Researcher: A phenylalanine on a loop between helices marks this site on an aphid RNA-directed DNA polymerase.

The target is: MVTSKKDLGVIFCSDLNFHNHIESICCRAFKTLGFVIRTLKNFKLATSLKTLYCSLVKSLLEYASVIWDPYTTADSSHLEQVQRRFFSSAANILGIQHNKHDYLSVSNKLGLISLVDRRMTANLMFLSKLINDSIDAPSLLSQVNFRVPPRSSRSCFPFLIPFHYTNYGKNNPIDRMMRLANEHPTLFSL

The starting 64-residue minibinder is: MTEEEMLELLSELRKGIRKGMPKRDLRIYFYLVMFVIFNAGNISEEVERLIYEVYEEYMEAMRR

Predicted complex (target, then binder):
Amino acid sequence: MVTSKKDLGVIFCSDLNFHNHIESICCRAFKTLGFVIRTLKNFKLATSLKTLYCSLVKSLLEYASVIWDPYTTADSSHLEQVQRRFFSSAANILGIQHNKHDYLSVSNKLGLISLVDRRMTANLMFLSKLINDSIDAPSLLSQVNFRVPPRSSRSCFPFLIPFHYTNYGKNNPIDRMMRLANEHPTLFSL
Amino acid sequence: MTEEEMLELLSELRKGIRKGMPKRDLRIYFYLVMFVIFNAGNISEEVERLIYEVYEEYMEAMRR
């Protein structure tokens, strides 16, 4: 049985599948983006385009992302489509030349990295703060499963991730953060 | 938002005023910039001073 409710601006489902939340924030983000672009489309105001996008649109797409970070590529791609729409519009307004479907030059000129990379960084930073007690949440910290490596080994994953039979366990943000840290050992440090 | 980012945003708004943006576009742009700055908070004395200067220029442009 799956039920849903909204708490602190996030739509929760009982199986912790955040698809409905992601659809909702993408819809609102596309509307806000349209408003920003229409307001500035006839003026080459690069700082205003970037800052209003980041403050009004990207912020909506990133609010509480450590809670709802998608584990499906479809939901992740939906979020990325908003920023690609901004790149397309901004390139047209500012006269930035780029190849079709290649927004790397636009992203570099505007100094905006992918939203998926920003969420990965946010997850790793949250886990680090939780472990270092910068976040006072002992019930969350109790969910972290450290692996103590053998004295002669330096290549084992730092976290033991329990098997889960349900989507609730699989979608748990703490388990996701541990998986990300194990998968990206060069980006995560204690 | 950093102080530097606020100052850059206000400077670009001032440029838009001086370019002679149509009043409707300028009104919306001015409000969006102010909304973003005040919601970010931590407004320094230098940012506050620039806000007053830009506001005076905005009001003069709207009177025209």

Modeller: The structures and binding effects here, however plausible, are computed rather than measured.

Researcher: The first step changes the binder's leucine 9 to lysine, glutamate 12 to methionine and valine 36 to leucine. In helix 1, Leu9 touches target Ser48 and Thr51, while Glu12 hydrogen-bonds to the target's Ala46–Ser48 backbone and Ser48 side chain. In helix 2, Val36 meets target Leu52, Ser55 and Leu56. What is the net effect?

Modeller: A large predicted loss in binding, with no reliable placement to show which change is responsible. The starting design remains the template, meaning the best so far, on which each step builds.

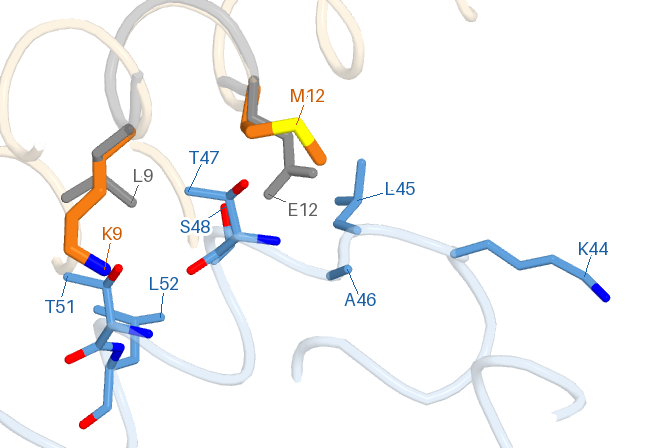
Glutamate 12 to methionine and leucine 9 to lysine, overlaid on the template pose near target Ser48 and Thr51, with old side chains gray, new ones orange and target residues blue. Dashes in these pictures mark polar contacts in a single prediction; the discussion ignores those that don't recur across predictions.

Researcher: Is glutamate 12 to leucine alone worth pursuing? Besides its hydrogen bonds, the glutamate rests against target Leu45 and Thr47.

Modeller: No, it is predicted to bind far worse, and its position is uncertain. Leucine's side chain cannot accept hydrogen bonds, which suggests the carboxylate anchors the binder at the start of this target helix.

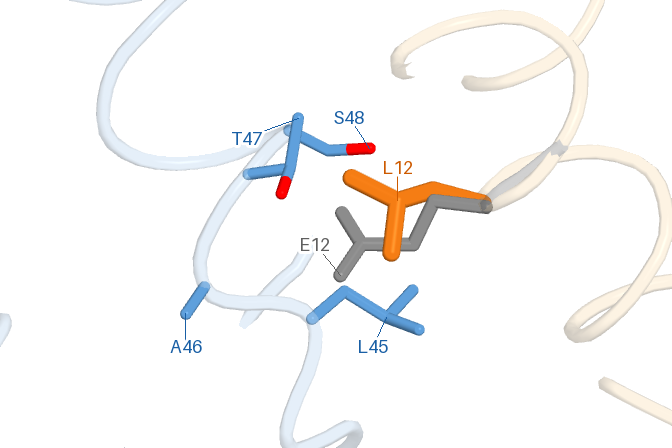
Glutamate 12 to leucine, overlaid near target Leu45 through Ser48.

Researcher: What verdict would you give glutamate 12 to histidine, lysine 19 to tryptophan and tyrosine 29 to histidine? Binder Lys19 grazes target Lys44 and Leu45. Binder Tyr29, in helix 2, contacts target Leu40 and Leu45 and hydrogen-bonds to Ser48.

Modeller: Unfavourable; computed binding falls sharply. No clear arrangement emerges, perhaps because both hydrogen-bond partners of target Ser48 are replaced.

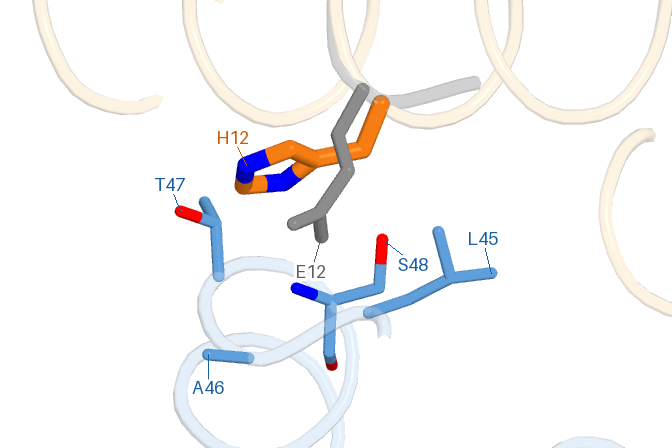
Glutamate 12 to histidine, overlaid near target Leu45 through Ser48.

Researcher: What comes of glutamate 12 to methionine, aspartate 25 to alanine and leucine 32 to phenylalanine? In helix 2, Asp25 brushes target Thr39 and Phe43, and Leu32 lies against target Phe35 and Leu52.

Modeller: A large net loss in predicted binding. The new contacts are unresolved, though losing the carboxylate could be explanation enough.

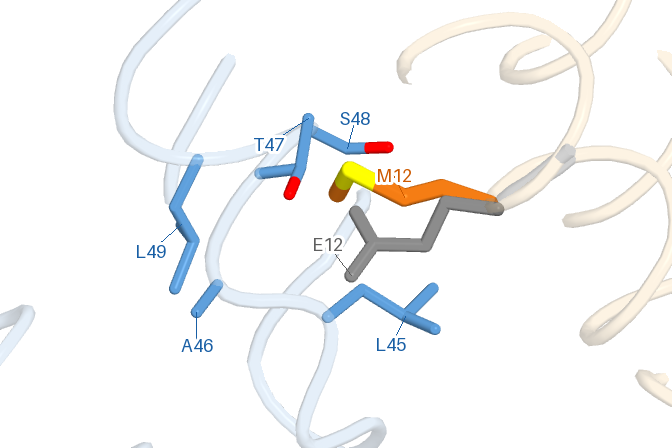
Glutamate 12 to methionine, overlaid near target Leu45 through Leu49.

Researcher: Is it worth pursuing proline 22 to arginine, phenylalanine 35 to valine and valine 36 to leucine? The binder's loop Pro22 touches target Phe43, and its Phe35 and Val36 share target Leu56.

Modeller: No, it is expected to bind worse. Its placement is unsettled, but reshaping nonpolar contacts at both ends of the site may spoil the fit.

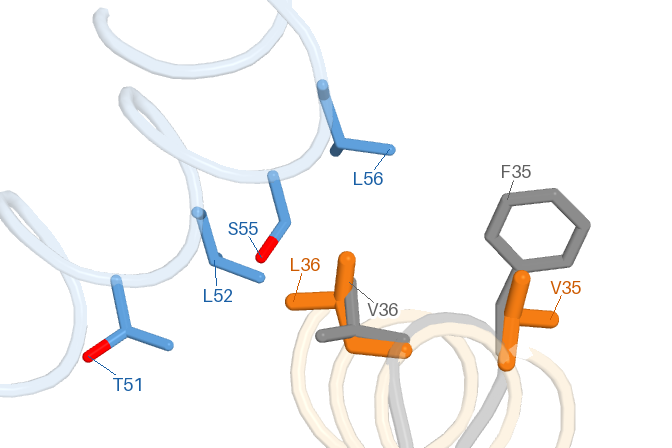
Valine 36 to leucine and phenylalanine 35 to valine, overlaid near target Leu52, Ser55 and Leu56.

Researcher: Your verdict on isoleucine 28 to aspartate? This helix 2 residue contacts target Phe35 and Thr39.

Modeller: Favourable; predicted binding goes up, and this becomes the template. Binder Asp28 keeps only target Phe35, so the contacts don't explain the gain. Its charge might suit nearby target Arg38, though no salt bridge appears.

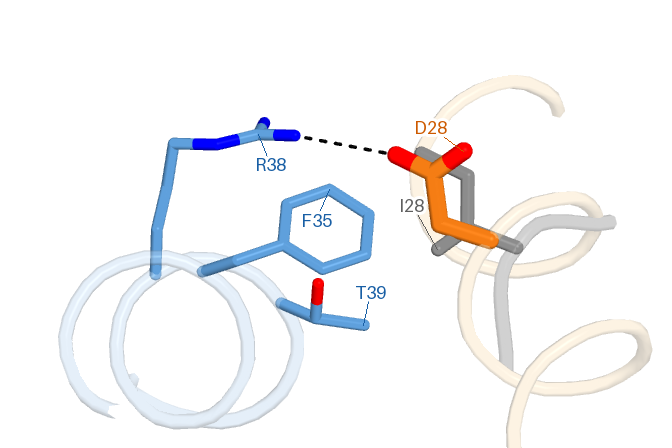
Isoleucine 28 to aspartate beside target Phe35, Arg38 and Thr39.

Researcher: What is the net effect of changing glutamate 12, methionine 21 and proline 22 each to tyrosine? The first bonds to target Ser48, and the two loop residues touch target Phe43.

Modeller: A large predicted loss, without a dependable binding geometry. Tyrosine probably cannot reproduce the glutamate's bonds, and the loop changes can't be judged separately.

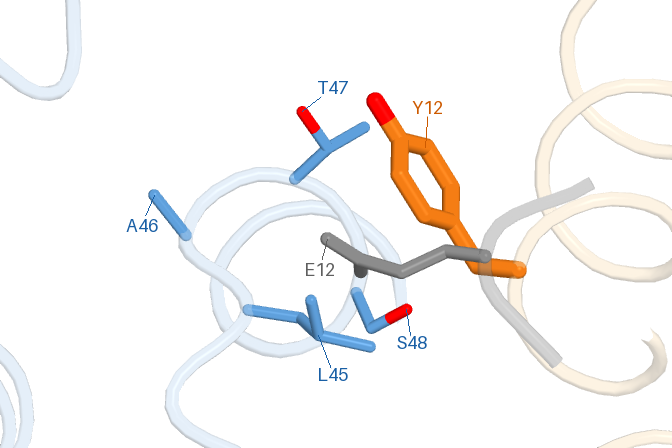
Glutamate 12 to tyrosine beside target Leu45 through Ser48.

Researcher: Is lysine 15 to methionine worth pursuing? This helix 1 lysine has no lasting target contact.

Modeller: Yes, it is predicted to bind better and is carried forward. The methionine makes no lasting contact either, leaving the gain unexplained.

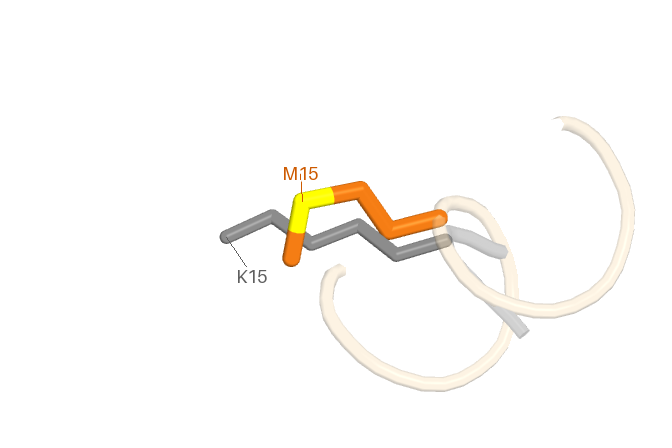
Lysine 15 to methionine, with no target residue close enough to draw.

Researcher: How would you judge leucine 32 to glutamate? The leucine now sits against target Phe35, Thr39 and Leu52.

Modeller: Unfavourable; modelled binding drops steeply, and the binder has no definite position. Burying a charge in this largely hydrophobic patch is probably costly.

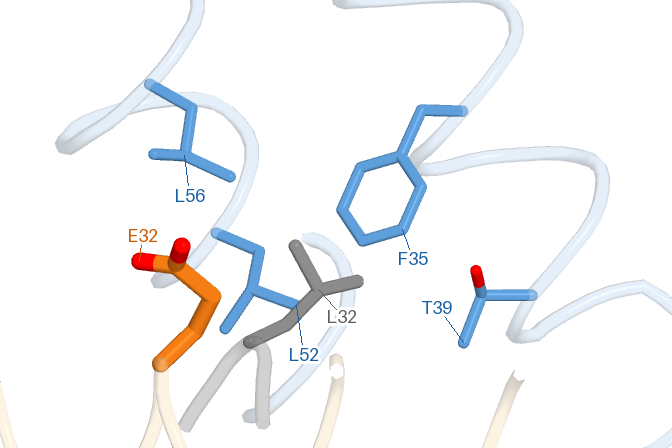
Leucine 32 to glutamate among target Phe35, Thr39, Leu52 and Leu56.

Researcher: What results from leucine 9 to threonine, glutamate 12 to asparagine and leucine 32 to tryptophan? The first two meet target Ser48, and the third occupies that hydrophobic patch.

Modeller: A large net loss in computed binding, with no trustworthy contacts. Asparagine may be too short and tryptophan too bulky, but neither is isolated.

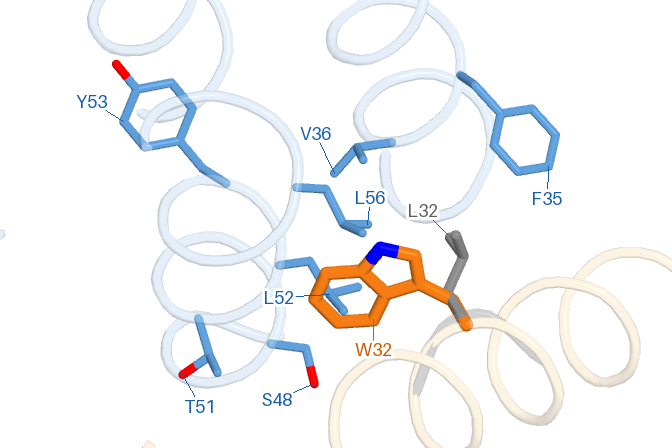
Leucine 32 to tryptophan, overlaid near target Phe35, Leu52 and Leu56.

Researcher: Is there promise in glutamate 12 to serine, leucine 32 to tyrosine and phenylalanine 35 to valine? Their target partners include Ser48, Leu52 and Leu56, respectively.

Modeller: No, predicted binding is far worse. The complex is poorly defined; serine likely cannot reach the glutamate's partners, whatever the other changes do.

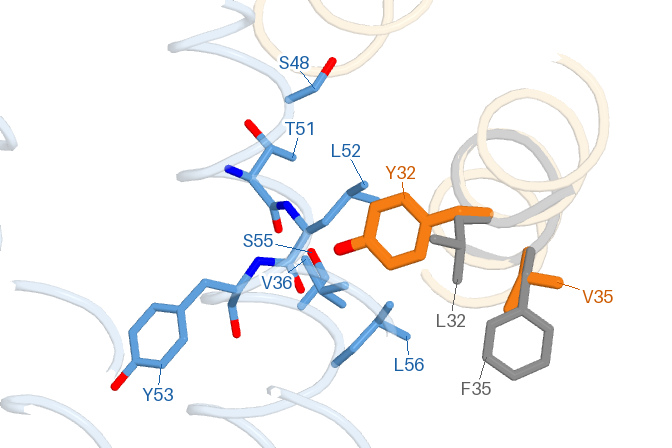
Leucine 32 to tyrosine and phenylalanine 35 to valine, overlaid near target Leu52 and Leu56.

Researcher: Your verdict on phenylalanine 35 to tyrosine, asparagine 39 to arginine and tyrosine 52 to aspartate? Binder Phe35 touches target Leu56, while binder Asn39 in helix 2 and Tyr52 in helix 3 lack stable target contacts.

Modeller: Favourable; predicted binding rises, and all three enter the template. Binder Tyr35 keeps target Leu56, and binder Arg39 hydrogen-bonds to the target's Ser55 backbone, although binder Met1 leaves target Thr51. The new bond plausibly helps, but no single change can take the credit.

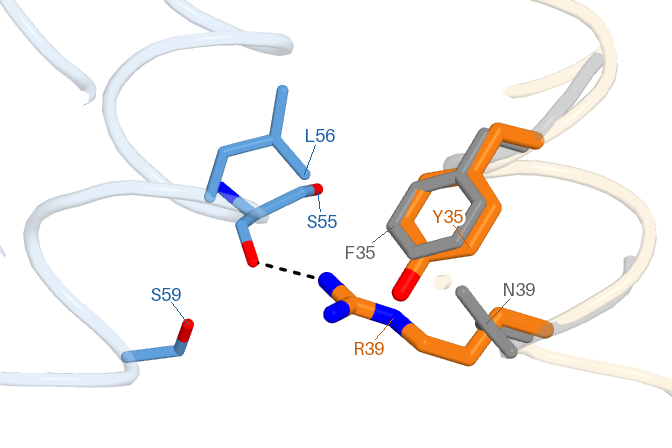
Phenylalanine 35 to tyrosine and asparagine 39 to arginine beside target Ser55, Leu56 and Ser59.

Researcher: What is the net effect of glutamate 4 to lysine, tyrosine 29 to phenylalanine and arginine 64 to glutamine? Only the tyrosine consistently engages the target, at Leu40, Leu45 and Ser48.

Modeller: A net loss in predicted binding. Binder Phe29 keeps those neighbours but lacks the hydroxyl that bonds to target Ser48. Binder Glu12 loses its backbone bond to target Ala46, while binder Glu8 gains contact with target Thr47. The thinner hydrogen-bond network may be responsible, or the terminal charge changes may contribute.

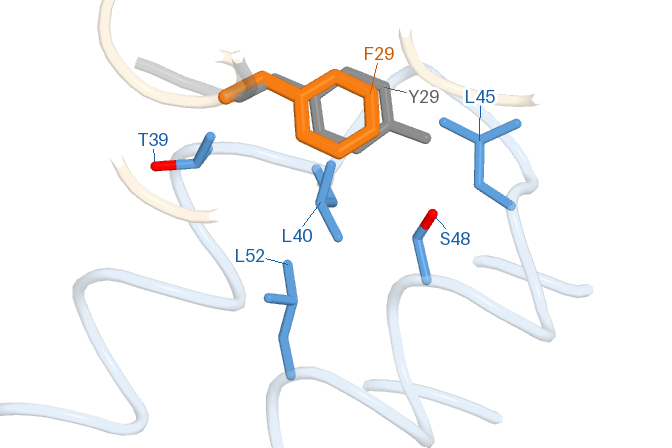
Tyrosine 29 to phenylalanine among target Leu40, Leu45 and Ser48.

Researcher: Is it worth pursuing arginine 24 to lysine, aspartate 25 to asparagine and tyrosine 29 to phenylalanine? Binder Arg24 has no regular target partner, Asp25 touches target Phe43, and the tyrosine bonds to target Ser48.

Modeller: Yes, it is predicted to bind better and becomes the template. Binder Asn25 keeps target Phe43 and hydrogen-bonds to the backbone of target Arg38 and Thr39. Binder Phe29, Glu8 and Asp28 gain target Leu52, Thr47 and Thr39, respectively. The same two bonds disappear as in the previous step, so the asparagine may compensate: unlike aspartate, its side chain can donate to backbone carbonyls.

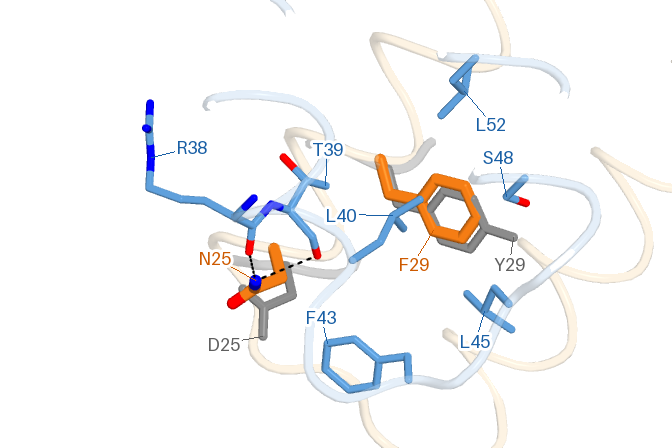
Tyrosine 29 to phenylalanine and aspartate 25 to asparagine near target Arg38, Thr39, Phe43 and Leu52.

Researcher: How do you judge lysine 19 to arginine, valine 36 to alanine and alanine 61 to valine? Only the valine holds steady contacts, with target Leu52, Ser55 and Leu56.

Modeller: Unfavourable; computed binding goes down. Binder Ala36 reaches only target Leu56. Backbone bonds to target Thr47 and Arg38 vanish, as does binder Phe29's contact with target Leu52. New contacts with target Phe35 and Val36 apparently cannot offset the looser fit.

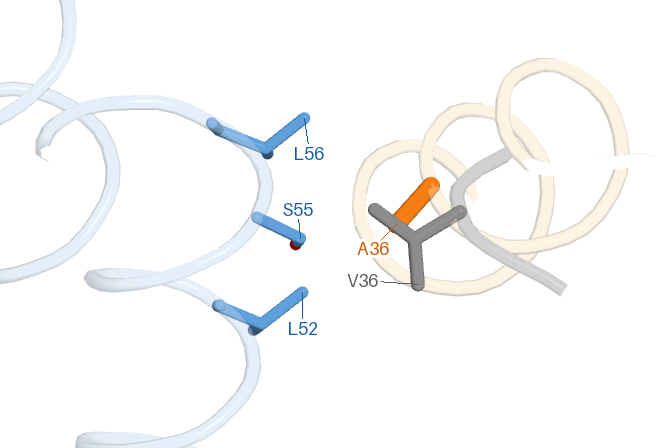
Valine 36 to alanine beside target Leu52, Ser55 and Leu56.

Researcher: What comes of valine 33 to alanine, valine 36 to alanine and phenylalanine 38 to tyrosine? Among these helix 2 residues, only Val36 steadily meets the target, at those same three positions.

Modeller: A large net loss in predicted binding. Binder Ala36 again keeps only target Leu56, binder Leu9 leaves target Thr51, and binder Glu12 leaves target Thr47. Binder Met1, Met21 and Leu26 pick up contacts, suggesting that smaller side chains let the binder shift.

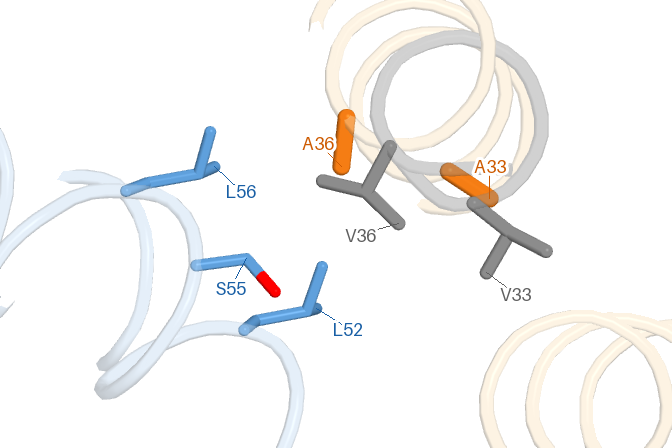
Valine 36 to alanine and valine 33 to alanine, with target Leu52, Ser55 and Leu56.

Researcher: Is it worth pursuing glutamate 8 to serine, glutamate 12 to isoleucine and leucine 32 to serine? Both glutamates touch target Thr47, and the leucine meets target Phe35, Thr39 and Leu52.

Modeller: No, it is expected to bind far worse. No convincing complex forms, probably because the polar anchor and a central hydrophobic contact go together.

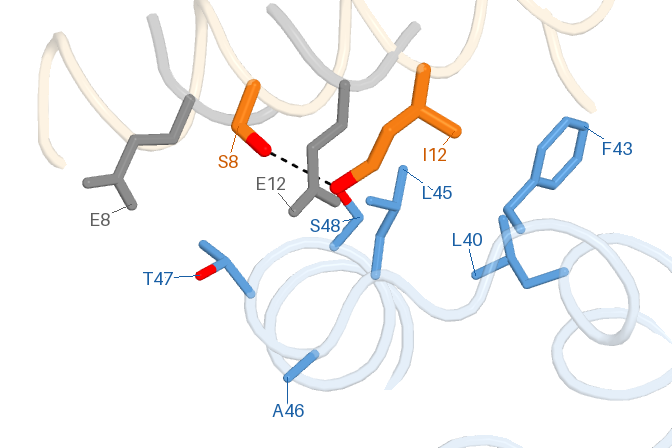
Glutamate 12 to isoleucine and glutamate 8 to serine near target Leu45 through Ser48.

Researcher: Which design is best overall?

Modeller: The template that gains Asn25, which is predicted to bind far better than the start. It carries Met15, Lys24, Asn25, Asp28, Phe29, Tyr35, Arg39 and Asp52.

Its sequence is: MTEEEMLELLSELRMGIRKGMPKKNLRDFFYLVMYVIFRAGNISEEVERLIDEVYEEYMEAMRR

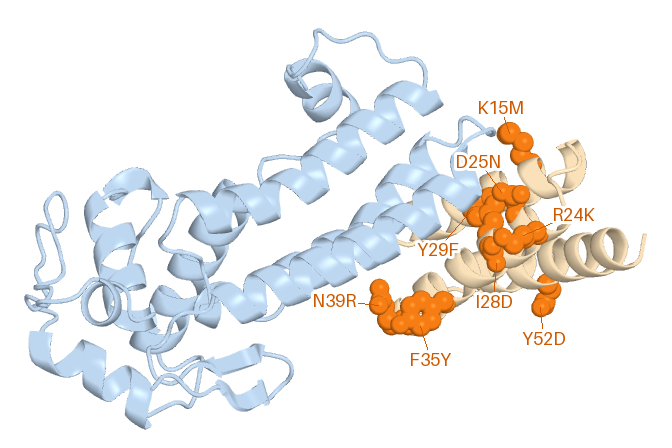
The final complex, with the target pale blue, the binder pale orange and side chains that differ from the start as orange spheres.

Researcher: What does this target want from a binder?

Modeller: The predictions favor a hydrophobic centre edged by hydrogen bonds to the target backbone. On the binder, that centre is leucine at 9 and 32, aromatic rings at 29 and 35, and valine at 36, gathered around target Leu52 and Leu56. Binder Met21 and Pro22 cover target Phe43.

At the edges, they favor binder Glu12 against target Thr47 and Ser48, since every variant replacing it fares far worse. Binder Asn25 and Arg39 supply hydrogen-bond donors, though their support comes only from combined changes. Binder Asp28 and Met15 each improve predicted binding alone, for unclear reasons. The predictions argue against replacing Glu12, putting a negative charge at 32 and, less directly, shrinking the binder's Val36.